Nanobody mutations against an OmpR/PhoB-type domain

A glutamate, set in a loop just past a helix and followed by a proline, was the landmark of this site. It belonged to an OmpR/PhoB-type domain-containing protein from Amycolatopsis, and the binder facing it was a 113-residue nanobody. Every structure here was computed, and every effect came from comparing modelled interfaces, with nothing measured.

The target sequence, possibly one domain of the protein: MTQSVAVSIEPTVELTLALRVSTDSEHAATIAARLLESFEDTVGVTLTARTVQTGQVVELAGRRRSSESGPPLRIEPDSRRVLLRGEVLEFTRLEFDLLLFLSRNPDRVFDRITLMERVWGLSGGNVRTVDVHVRKIRGKLEPVLTPIATVRGVGYRFDGAGQVLIAD

The starting nanobody: QVQLQESGGGLVQPGGSLRLSCAASGTIVSDTAMGWYRQAPGKERELVASISTSGRTYYAESVEGRFTISRDNVKNTLYLQMNSLKPEDTAMYYCRDQRENSWGQGTQVTVSS

Co-folded model of the target and the binder:
Amino acid sequence: MTQSVAVSIEPTVELTLALRVSTDSEHAATIAARLLESFEDTVGVTLTARTVQTGQVVELAGRRRSSESGPPLRIEPDSRRVLLRGEVLEFTRLEFDLLLFLSRNPDRVFDRITLMERVWGLSGGNVRTVDVHVRKIRGKLEPVLTPIATVRGVGYRFDGAGQVLIAD
Amino acid sequence: QVQLQESGGGLVQPGGSLRLSCAASGTIVSDTAMGWYRQAPGKERELVASISTSGRTYYAESVEGRFTISRDNVKNTLYLQMNSLKPEDTAMYYCRDQRENSWGQGTQVTVSS
């Protein structure tokens, strides 16, 4: 008796699903077709389908669904998590707050003084702290994404609006 | 100001290879995140490959294992080695300084028999 489920992205994992159905061959073909359809939009799944006469095994054959179903960057404000292509990344409180603030204000340039006030809550202090945090955020997202742009002589802008989902 | 100039495009048969170059000035390719993008007719521009300041690389799934991004810090040049080319790789290819959001003018790659 086989207990397997197939899901893959690089590296590839092969999972095998075997369905044992007591039915005629037309019903079995219908069941196989519906299984293939249910994974049609599933990212990273390659299916192989076949049937056997005596204990029908559906080896699902399908194309790997590699198109991402959503933006590669996900920011969860309530749980305070950042995910990149489904992997949870560790962010400090201030790295998270800076990323969230910029991502909520896309295409707007913020100078360092404004960022210190809006994110750190400080009217003074070392504005190089902003540069340090931008560098740390970049180190966690690159090379997959570079959503924070430097505007020379002015500050920073979030250019990644189409690449981020902010989910409450 | 950042200036990026792509070269190395051309016409190639399926299964062939090309090496694209992106000569940079006003930026240092090892001090920023660099990327190659492409745009086929009627399609949106898409990221093909990128490289971080530490040398970590990312590839779009459609080119993984066939394309290699690299840089030469002495020549201040970004490269894209494209092997096993397919007709689907036909596009205008652009170099980008991702942190400065600066683009080159592009080089055409055409894969056809």
């Amino acid at each position: 008796m086989t207990q397997s489920v197939a899901v893959s992205i690089e590296p590839t994992v092969e999972l095998t699903l075997a369905l044992r159905v007591s039915t005629d061959s037309e019903h079995a073909a219908t069941i196989a077709a519906r299984l293939l359809e249910s994974f049609e939009d599933t990212v990273g799944v390659t299916l192989t389908a076949r049937t056997v006469q005596t204990g029908q095994v559906v080896e699902l054959a399908g194309r790997r669904r590699s198109s991402e179903s959503g933006p590669p960057l996900r920011i969860e404000p309530d749980s305070r998590r950042v995910l990149l292509r489904g992997e949870v990344l560790e962010f400090t409180r201030l790295e998270f707050d800076l990323l969230l603030f910029l991502s909520r204000n896309p295409d707007r340039v913020f100078d360092r003084i404004t960022l210190m006030e809006r994110v750190w809550g400080l009217s003074g202090g070392n504005v190089r702290t902003v540069d340090v945090h931008v560098r740390k955020i970049r180190g966690k997202l690159e090379p997959v994404l570079t959503p924070i742009a430097t505007v020379r002589g002015v500050g920073y802008r979030f250019d990644g609006a189409g690449q981020v989902l902010i989910a409450d | 100001q950042v200036q990026l100039q792509e070269s190395g495009g051309g016409l190639v048969q399926p299964g062939g290879s090309l090496r694209l170059s992106c000569a940079a000035s006003g930026t240092i390719v090892s001090d920023t995140a660099m990327g190659w993008y492409r745009q086929a007719p009627g399609k949106e521009r898409e990221l093909v490959a990128s490289i971080s300041t530490s040398g970590r690389t990312y590839y779009a799934e459609s080119v993984e294992g066939r394309f290699t991004i690299s840089r030469d810090n002495v020549k201040n040049t970004l490269y894209l080695q494209m092997n096993s080319l397919k007709p689907e790789d036909t596009a205008m290819y652009y170099c980008r300084d991702q942190r400065e959001n600066s683009w080159g003018q592009g080089t055409q790659v055409t894969v056809s028999s």

Numbering ran sequentially along each chain, without an antibody scheme. The glutamate and proline were the target's E142 and P143. The nanobody's CDR2 lay along their loop, CDR1 touched the target's E142 and R152, and CDR3 reached from its R138 across to R152 and D159. Each design was made from the best so far, the baseline, and compared with it. All mutations were in the nanobody.

1. Y58→N, in CDR2, reduced predicted binding sharply. The tyrosine had rested against the target's R85, P143 and V144, whereas the asparagine variant could not be placed reliably. A short polar side chain probably made a poor cover for the nonpolar proline and valine.

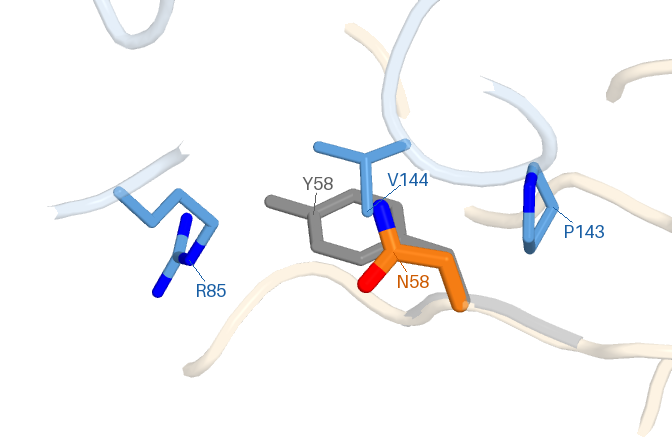
Y58→N overlaid on the earlier pose near R85, P143 and V144, with the old side chain gray, the new one orange and target residues blue. Dashes in these pictures mark polar contacts in a single prediction; some don't hold up in repeat predictions, and the text doesn't count them.

2. With R56→W, also in CDR2, predicted binding was greatly reduced. The arginine had hydrogen-bonded to the target backbone at G139 and E142 while lying against P143. Tryptophan left the pose uncertain, plausibly because its rigid ring could not mimic a flexible arm with several hydrogen-bond donors.

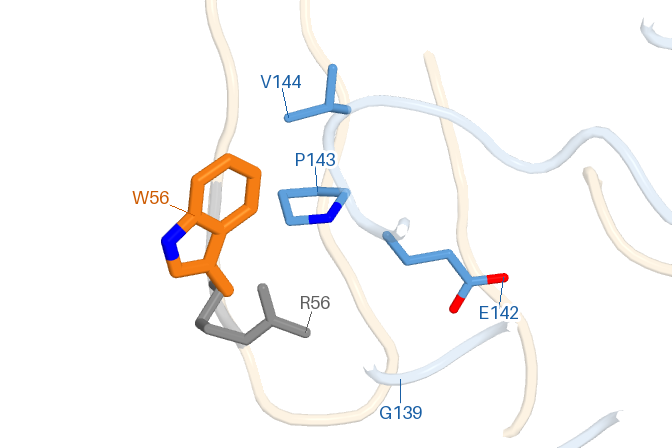
R56→W overlaid on the earlier pose, with target G139, E142, P143 and V144.

3. Y58→W brought a large reduction in predicted binding, and no dependable pose emerged. Tryptophan kept the aromatic character but added bulk, which the space beside the target's R85, P143 and V144 may not have accommodated.

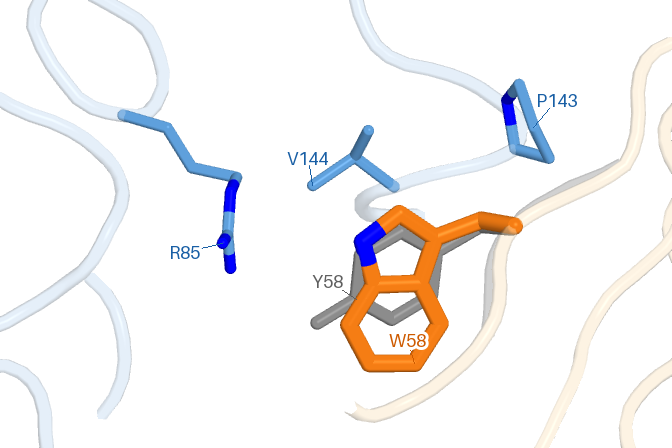
Y58→W overlaid on the earlier pose, beside target R85, P143 and V144.

4. After T57→A in CDR2, predicted binding was much reduced and the placement became unclear. The threonine had only grazed the target's P143, so its contacts did not explain the loss. It may have helped shape the segment carrying the nanobody's R56 and Y58.

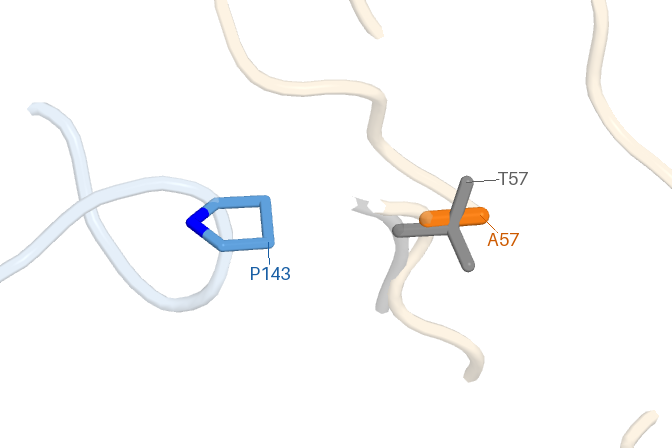
T57→A overlaid on the earlier pose, near target P143.

5. Y58→F reduced predicted binding, though less than the earlier substitutions there. Only the hydroxyl was removed, yet the pose became doubtful. Keeping the ring perhaps preserved some of the fit against the target's P143 and V144, but no hydrogen bond had been seen that would account for the loss.

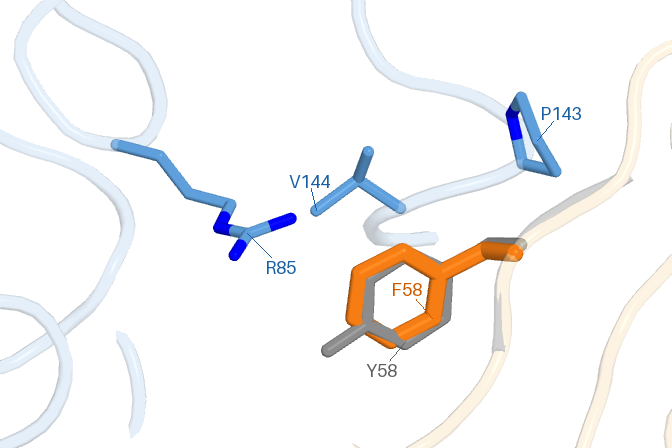
Y58→F with target R85, P143 and V144.

6. Predicted binding was strongly reduced by Y58→M. Methionine offered a flexible, nonpolar chain in place of the ring, but the model found no trustworthy arrangement. Hydrophobicity alone was apparently not enough beside the target's P143 and V144.

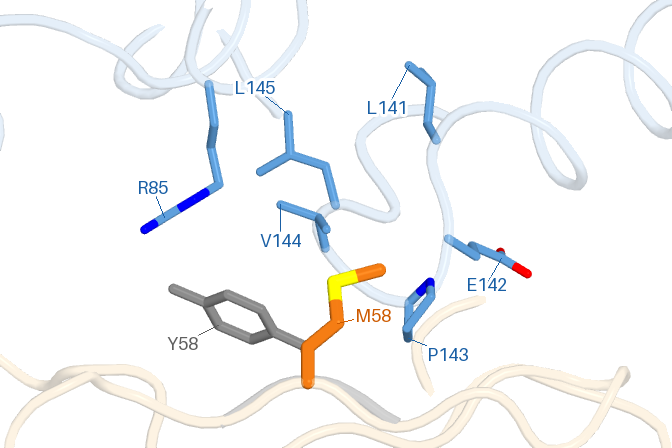
Y58→M overlaid on the earlier pose, with target R85 and the stretch from L141 to L145.

7. G26→Y, in CDR1, left predicted binding far reduced. The glycine had hydrogen-bonded through its backbone to the target's R152, and the variant had no settled pose. A bulky ring might have disturbed the loop that presented that backbone.

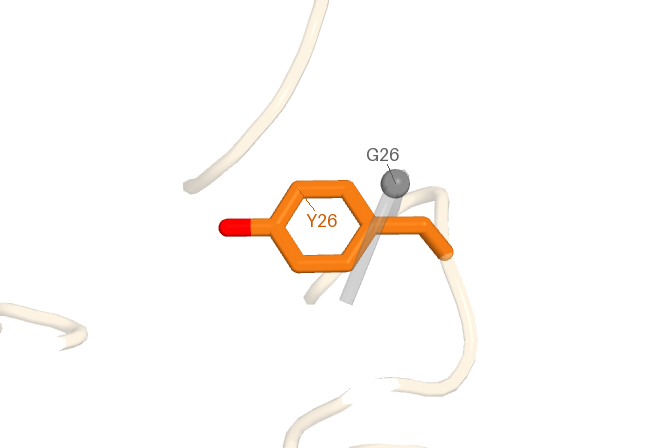
G26→Y overlaid on the earlier pose, with no target residue close enough to be drawn.

8. A33→M, also in CDR1, reduced predicted binding by a wide margin. Alanine's methyl group had sat against the target's E142. The new pose was unreliable, but a long side chain seemed likely to crowd the glutamate.

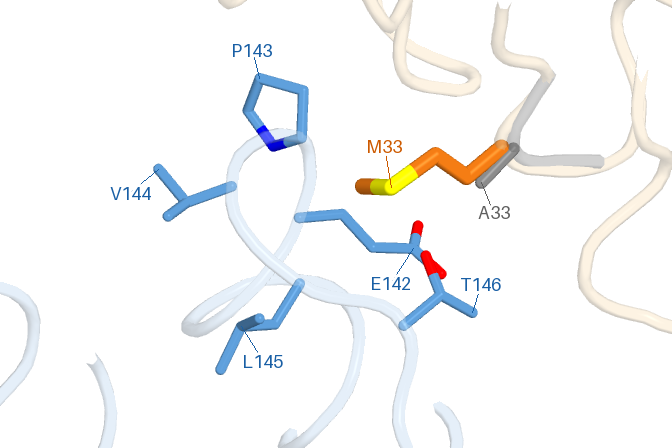
A33→M overlaid on the earlier pose, with target residues E142 through T146.

9. For S50→N in CDR2, predicted binding was heavily reduced. The serine had hydrogen-bonded to the backbone of the target's P143, and the variant could not be positioned with confidence. Asparagine can make such a bond too, so its extra size was a likelier problem than its polarity.

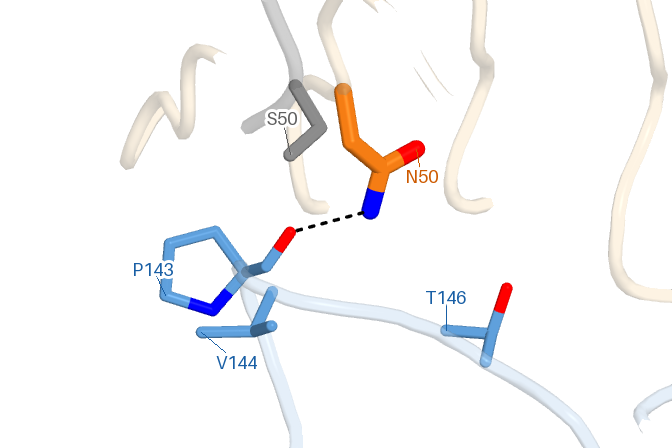
S50→N with target P143, V144 and T146.

10. G26→K greatly reduced predicted binding and left the docking uncertain. It put a positive charge where glycine's backbone had met the target's R152. Repulsion was one possible cause, although the similar loss with neutral tyrosine suggested that size could matter too. The starting nanobody was still the baseline.

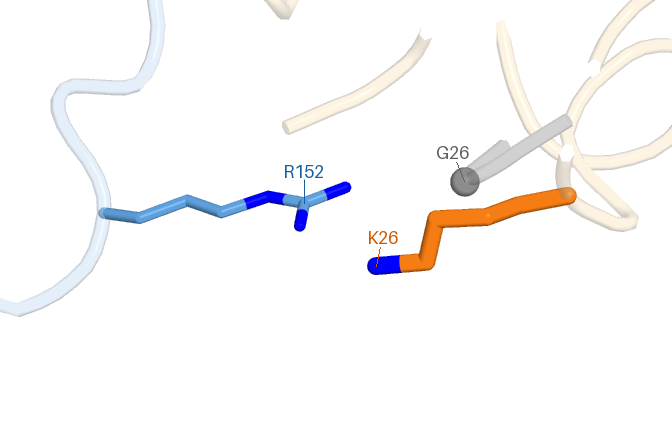
G26→K overlaid on the earlier pose, near target R152.

11. R99→H, in CDR3, improved predicted binding. The arginine had formed a salt bridge with the target's E142, but had also pressed against the like-charged R138. Histidine touched both residues, hydrogen-bonded to E142 and kept the backbone-to-backbone bond with the target's T150. Being mostly neutral, it probably satisfied the glutamate without repelling the arginine. This design became the baseline.

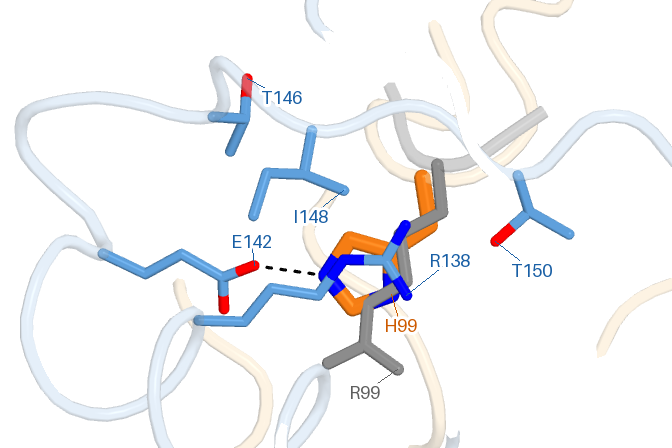
R99→H with target R138, E142, T146, I148 and T150.

12. Together, A33→T + S50→N reduced predicted binding. T33 hydrogen-bonded to the target's E142 and touched T146, while N50 kept the bond to the P143 backbone and leaned on that proline. However, the nanobody's S52 lost contact with E142. The larger side chains may have displaced their neighbour, although their separate effects could not be told apart.

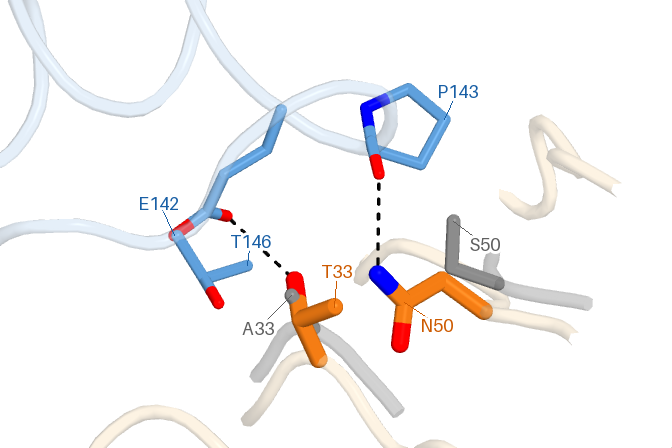
A33→T + S50→N with target E142, P143 and T146.

13. Predicted binding was improved by G26→D + S54→D, in CDR1 and CDR2. D26 only brushed the target's R152, where glycine had made a backbone hydrogen bond, and position 54 had no lasting contact before or after. The nanobody's E61 also came near the target's like-charged E68. These contacts did not explain the gain. Longer-range attraction to the site's arginines was conceivable, but neither mutation could be credited alone. Both were carried forward.

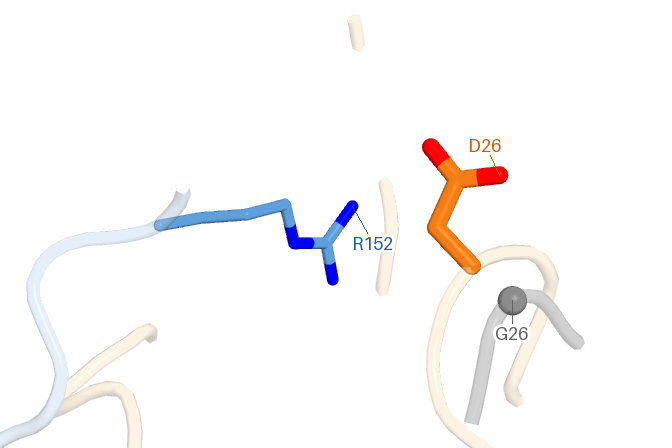
G26→D beside target R152.

14. Y58→L improved predicted binding. In this baseline the tyrosine had touched the target's P143 and V144; leucine touched only P143, and the pose shifted. The nanobody's T53 gained backbone and side-chain hydrogen bonds to the target's E142, and its E61 moved away from E68, although H99 no longer nestled against E142.

    A compact, branched side chain perhaps let CDR2 settle more favorably. The other substitutions at 58 had been made in the starting nanobody, so the intervening mutations might also have mattered. Leucine joined the baseline.

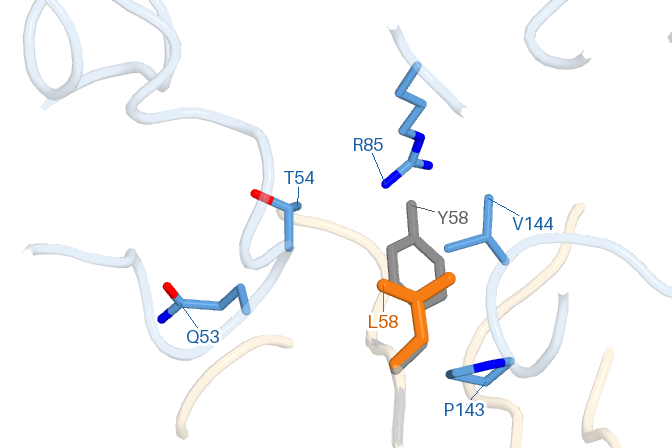
Y58→L with the old binder overlaid on the new pose, near target Q53, T54, R85, P143 and V144.

15. The reversion H99→R reduced predicted binding drastically. Histidine had by now been hydrogen-bonding to both R138 and E142 of the target, and restoring arginine left no convincing pose. This supported the inference that a positive charge fitted poorly beside R138.

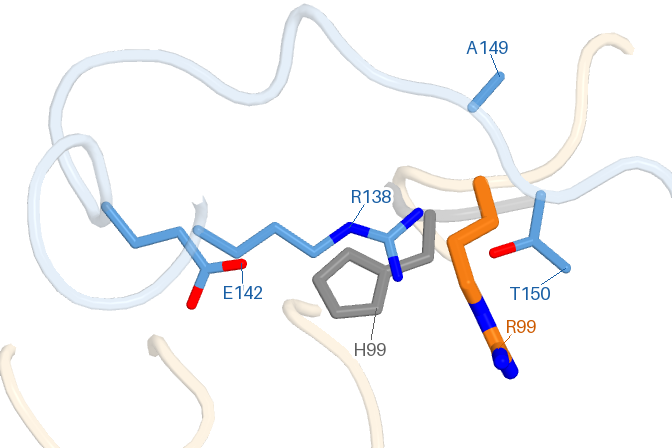
H99→R overlaid on the earlier pose, with target R138, E142, A149 and T150.

16. With S52→T in CDR2, predicted binding was reduced. Threonine still lay against the target's E142 and P143, and the nanobody's H99 regained close contact with E142. But its A33 lost touch with E142, T53 lost its backbone bond to that residue, and S50 lost its bond to P143. One added methyl group seemed enough to unsettle the surrounding network.

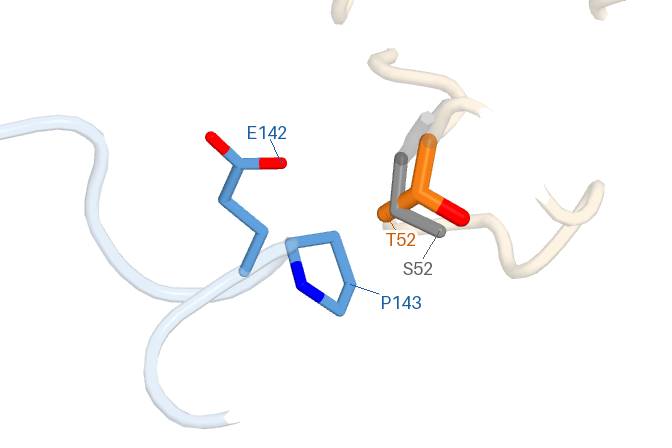
S52→T against target E142 and P143.

17. Q98→S, in CDR3, produced a large reduction in predicted binding. Glutamine had rested on the target's T146, and the serine variant's position was doubtful. The shorter side chain presumably could not span the gap.

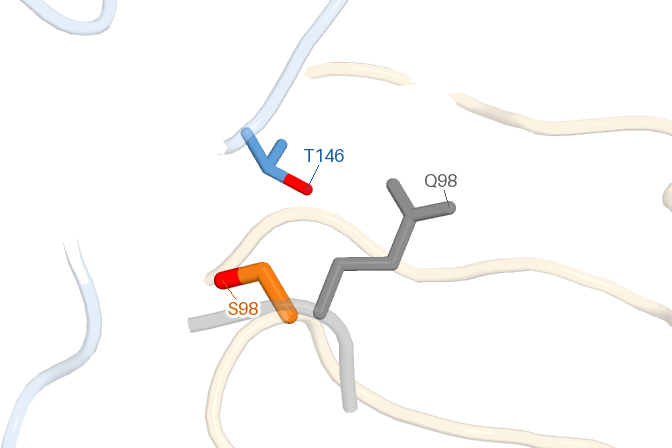
Q98→S overlaid on the earlier pose, near target T146.

18. Predicted binding was severely reduced by S50→N + T53→V. N50 kept the bond to the target's P143 backbone and added contact with the proline, and the nanobody's H99 again lay against E142. V53, however, hardly reached E142, and threonine's hydrogen bonds to it were gone. Losing the hydroxyl was a plausible cause, but S50→N had been harmful alone in the starting nanobody, so the blame could not be assigned.

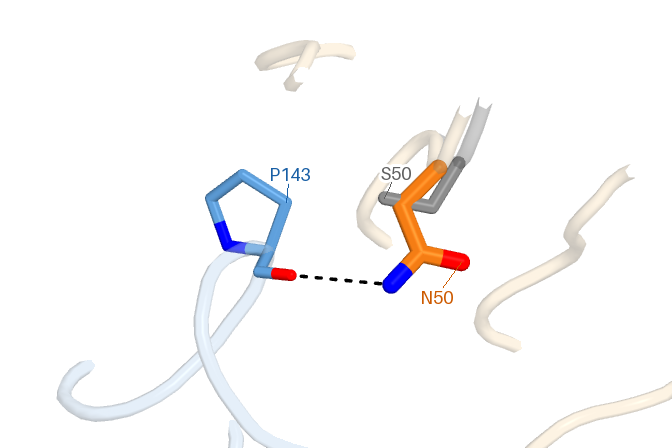
S50→N beside target P143.

The best design overall was design 14, carrying G26→D + S54→D + Y58→L + R99→H. Its predicted binding was greatly improved over the start, and its interface was modelled with confidence. In that final model, D26 did make a backbone hydrogen bond to the target's R152.

The final nanobody: QVQLQESGGGLVQPGGSLRLSCAASDTIVSDTAMGWYRQAPGKERELVASISTDGRTLYAESVEGRFTISRDNVKNTLYLQMNSLKPEDTAMYYCRDQHENSWGQGTQVTVSS

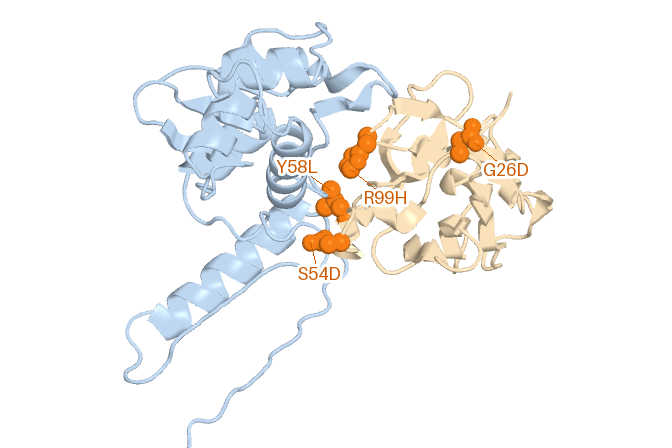
The whole final complex, with the target pale blue, the binder pale orange and the side chains that differ from the start as orange spheres.

What the predictions favored was a close fit around the target's E142 and P143. Small nanobody residues, A33, S50 and S52, lined this loop, with T53 hydrogen-bonding to E142 and R56 reaching the backbone of G139 and E142. At position 58, leucine against P143 did best, at least once the other mutations were present. At 99, they favored histidine, polar but largely uncharged, between the target's R138 and E142.

Farther along, the nanobody's Q98 covered the target's T146, while E100 formed a salt bridge with R152 and N101 hydrogen-bonded to D159, though those last two positions were never varied. Aspartates at 26 and 54 were favored as a pair.

The predictions argued against enlarging positions 33, 50 or 52, replacing R56 with tryptophan, trimming T57 or Q98, and putting tyrosine or lysine at 26. They also disfavored arginine at 99, where a salt bridge to the target's E142 came with a like charge beside R138.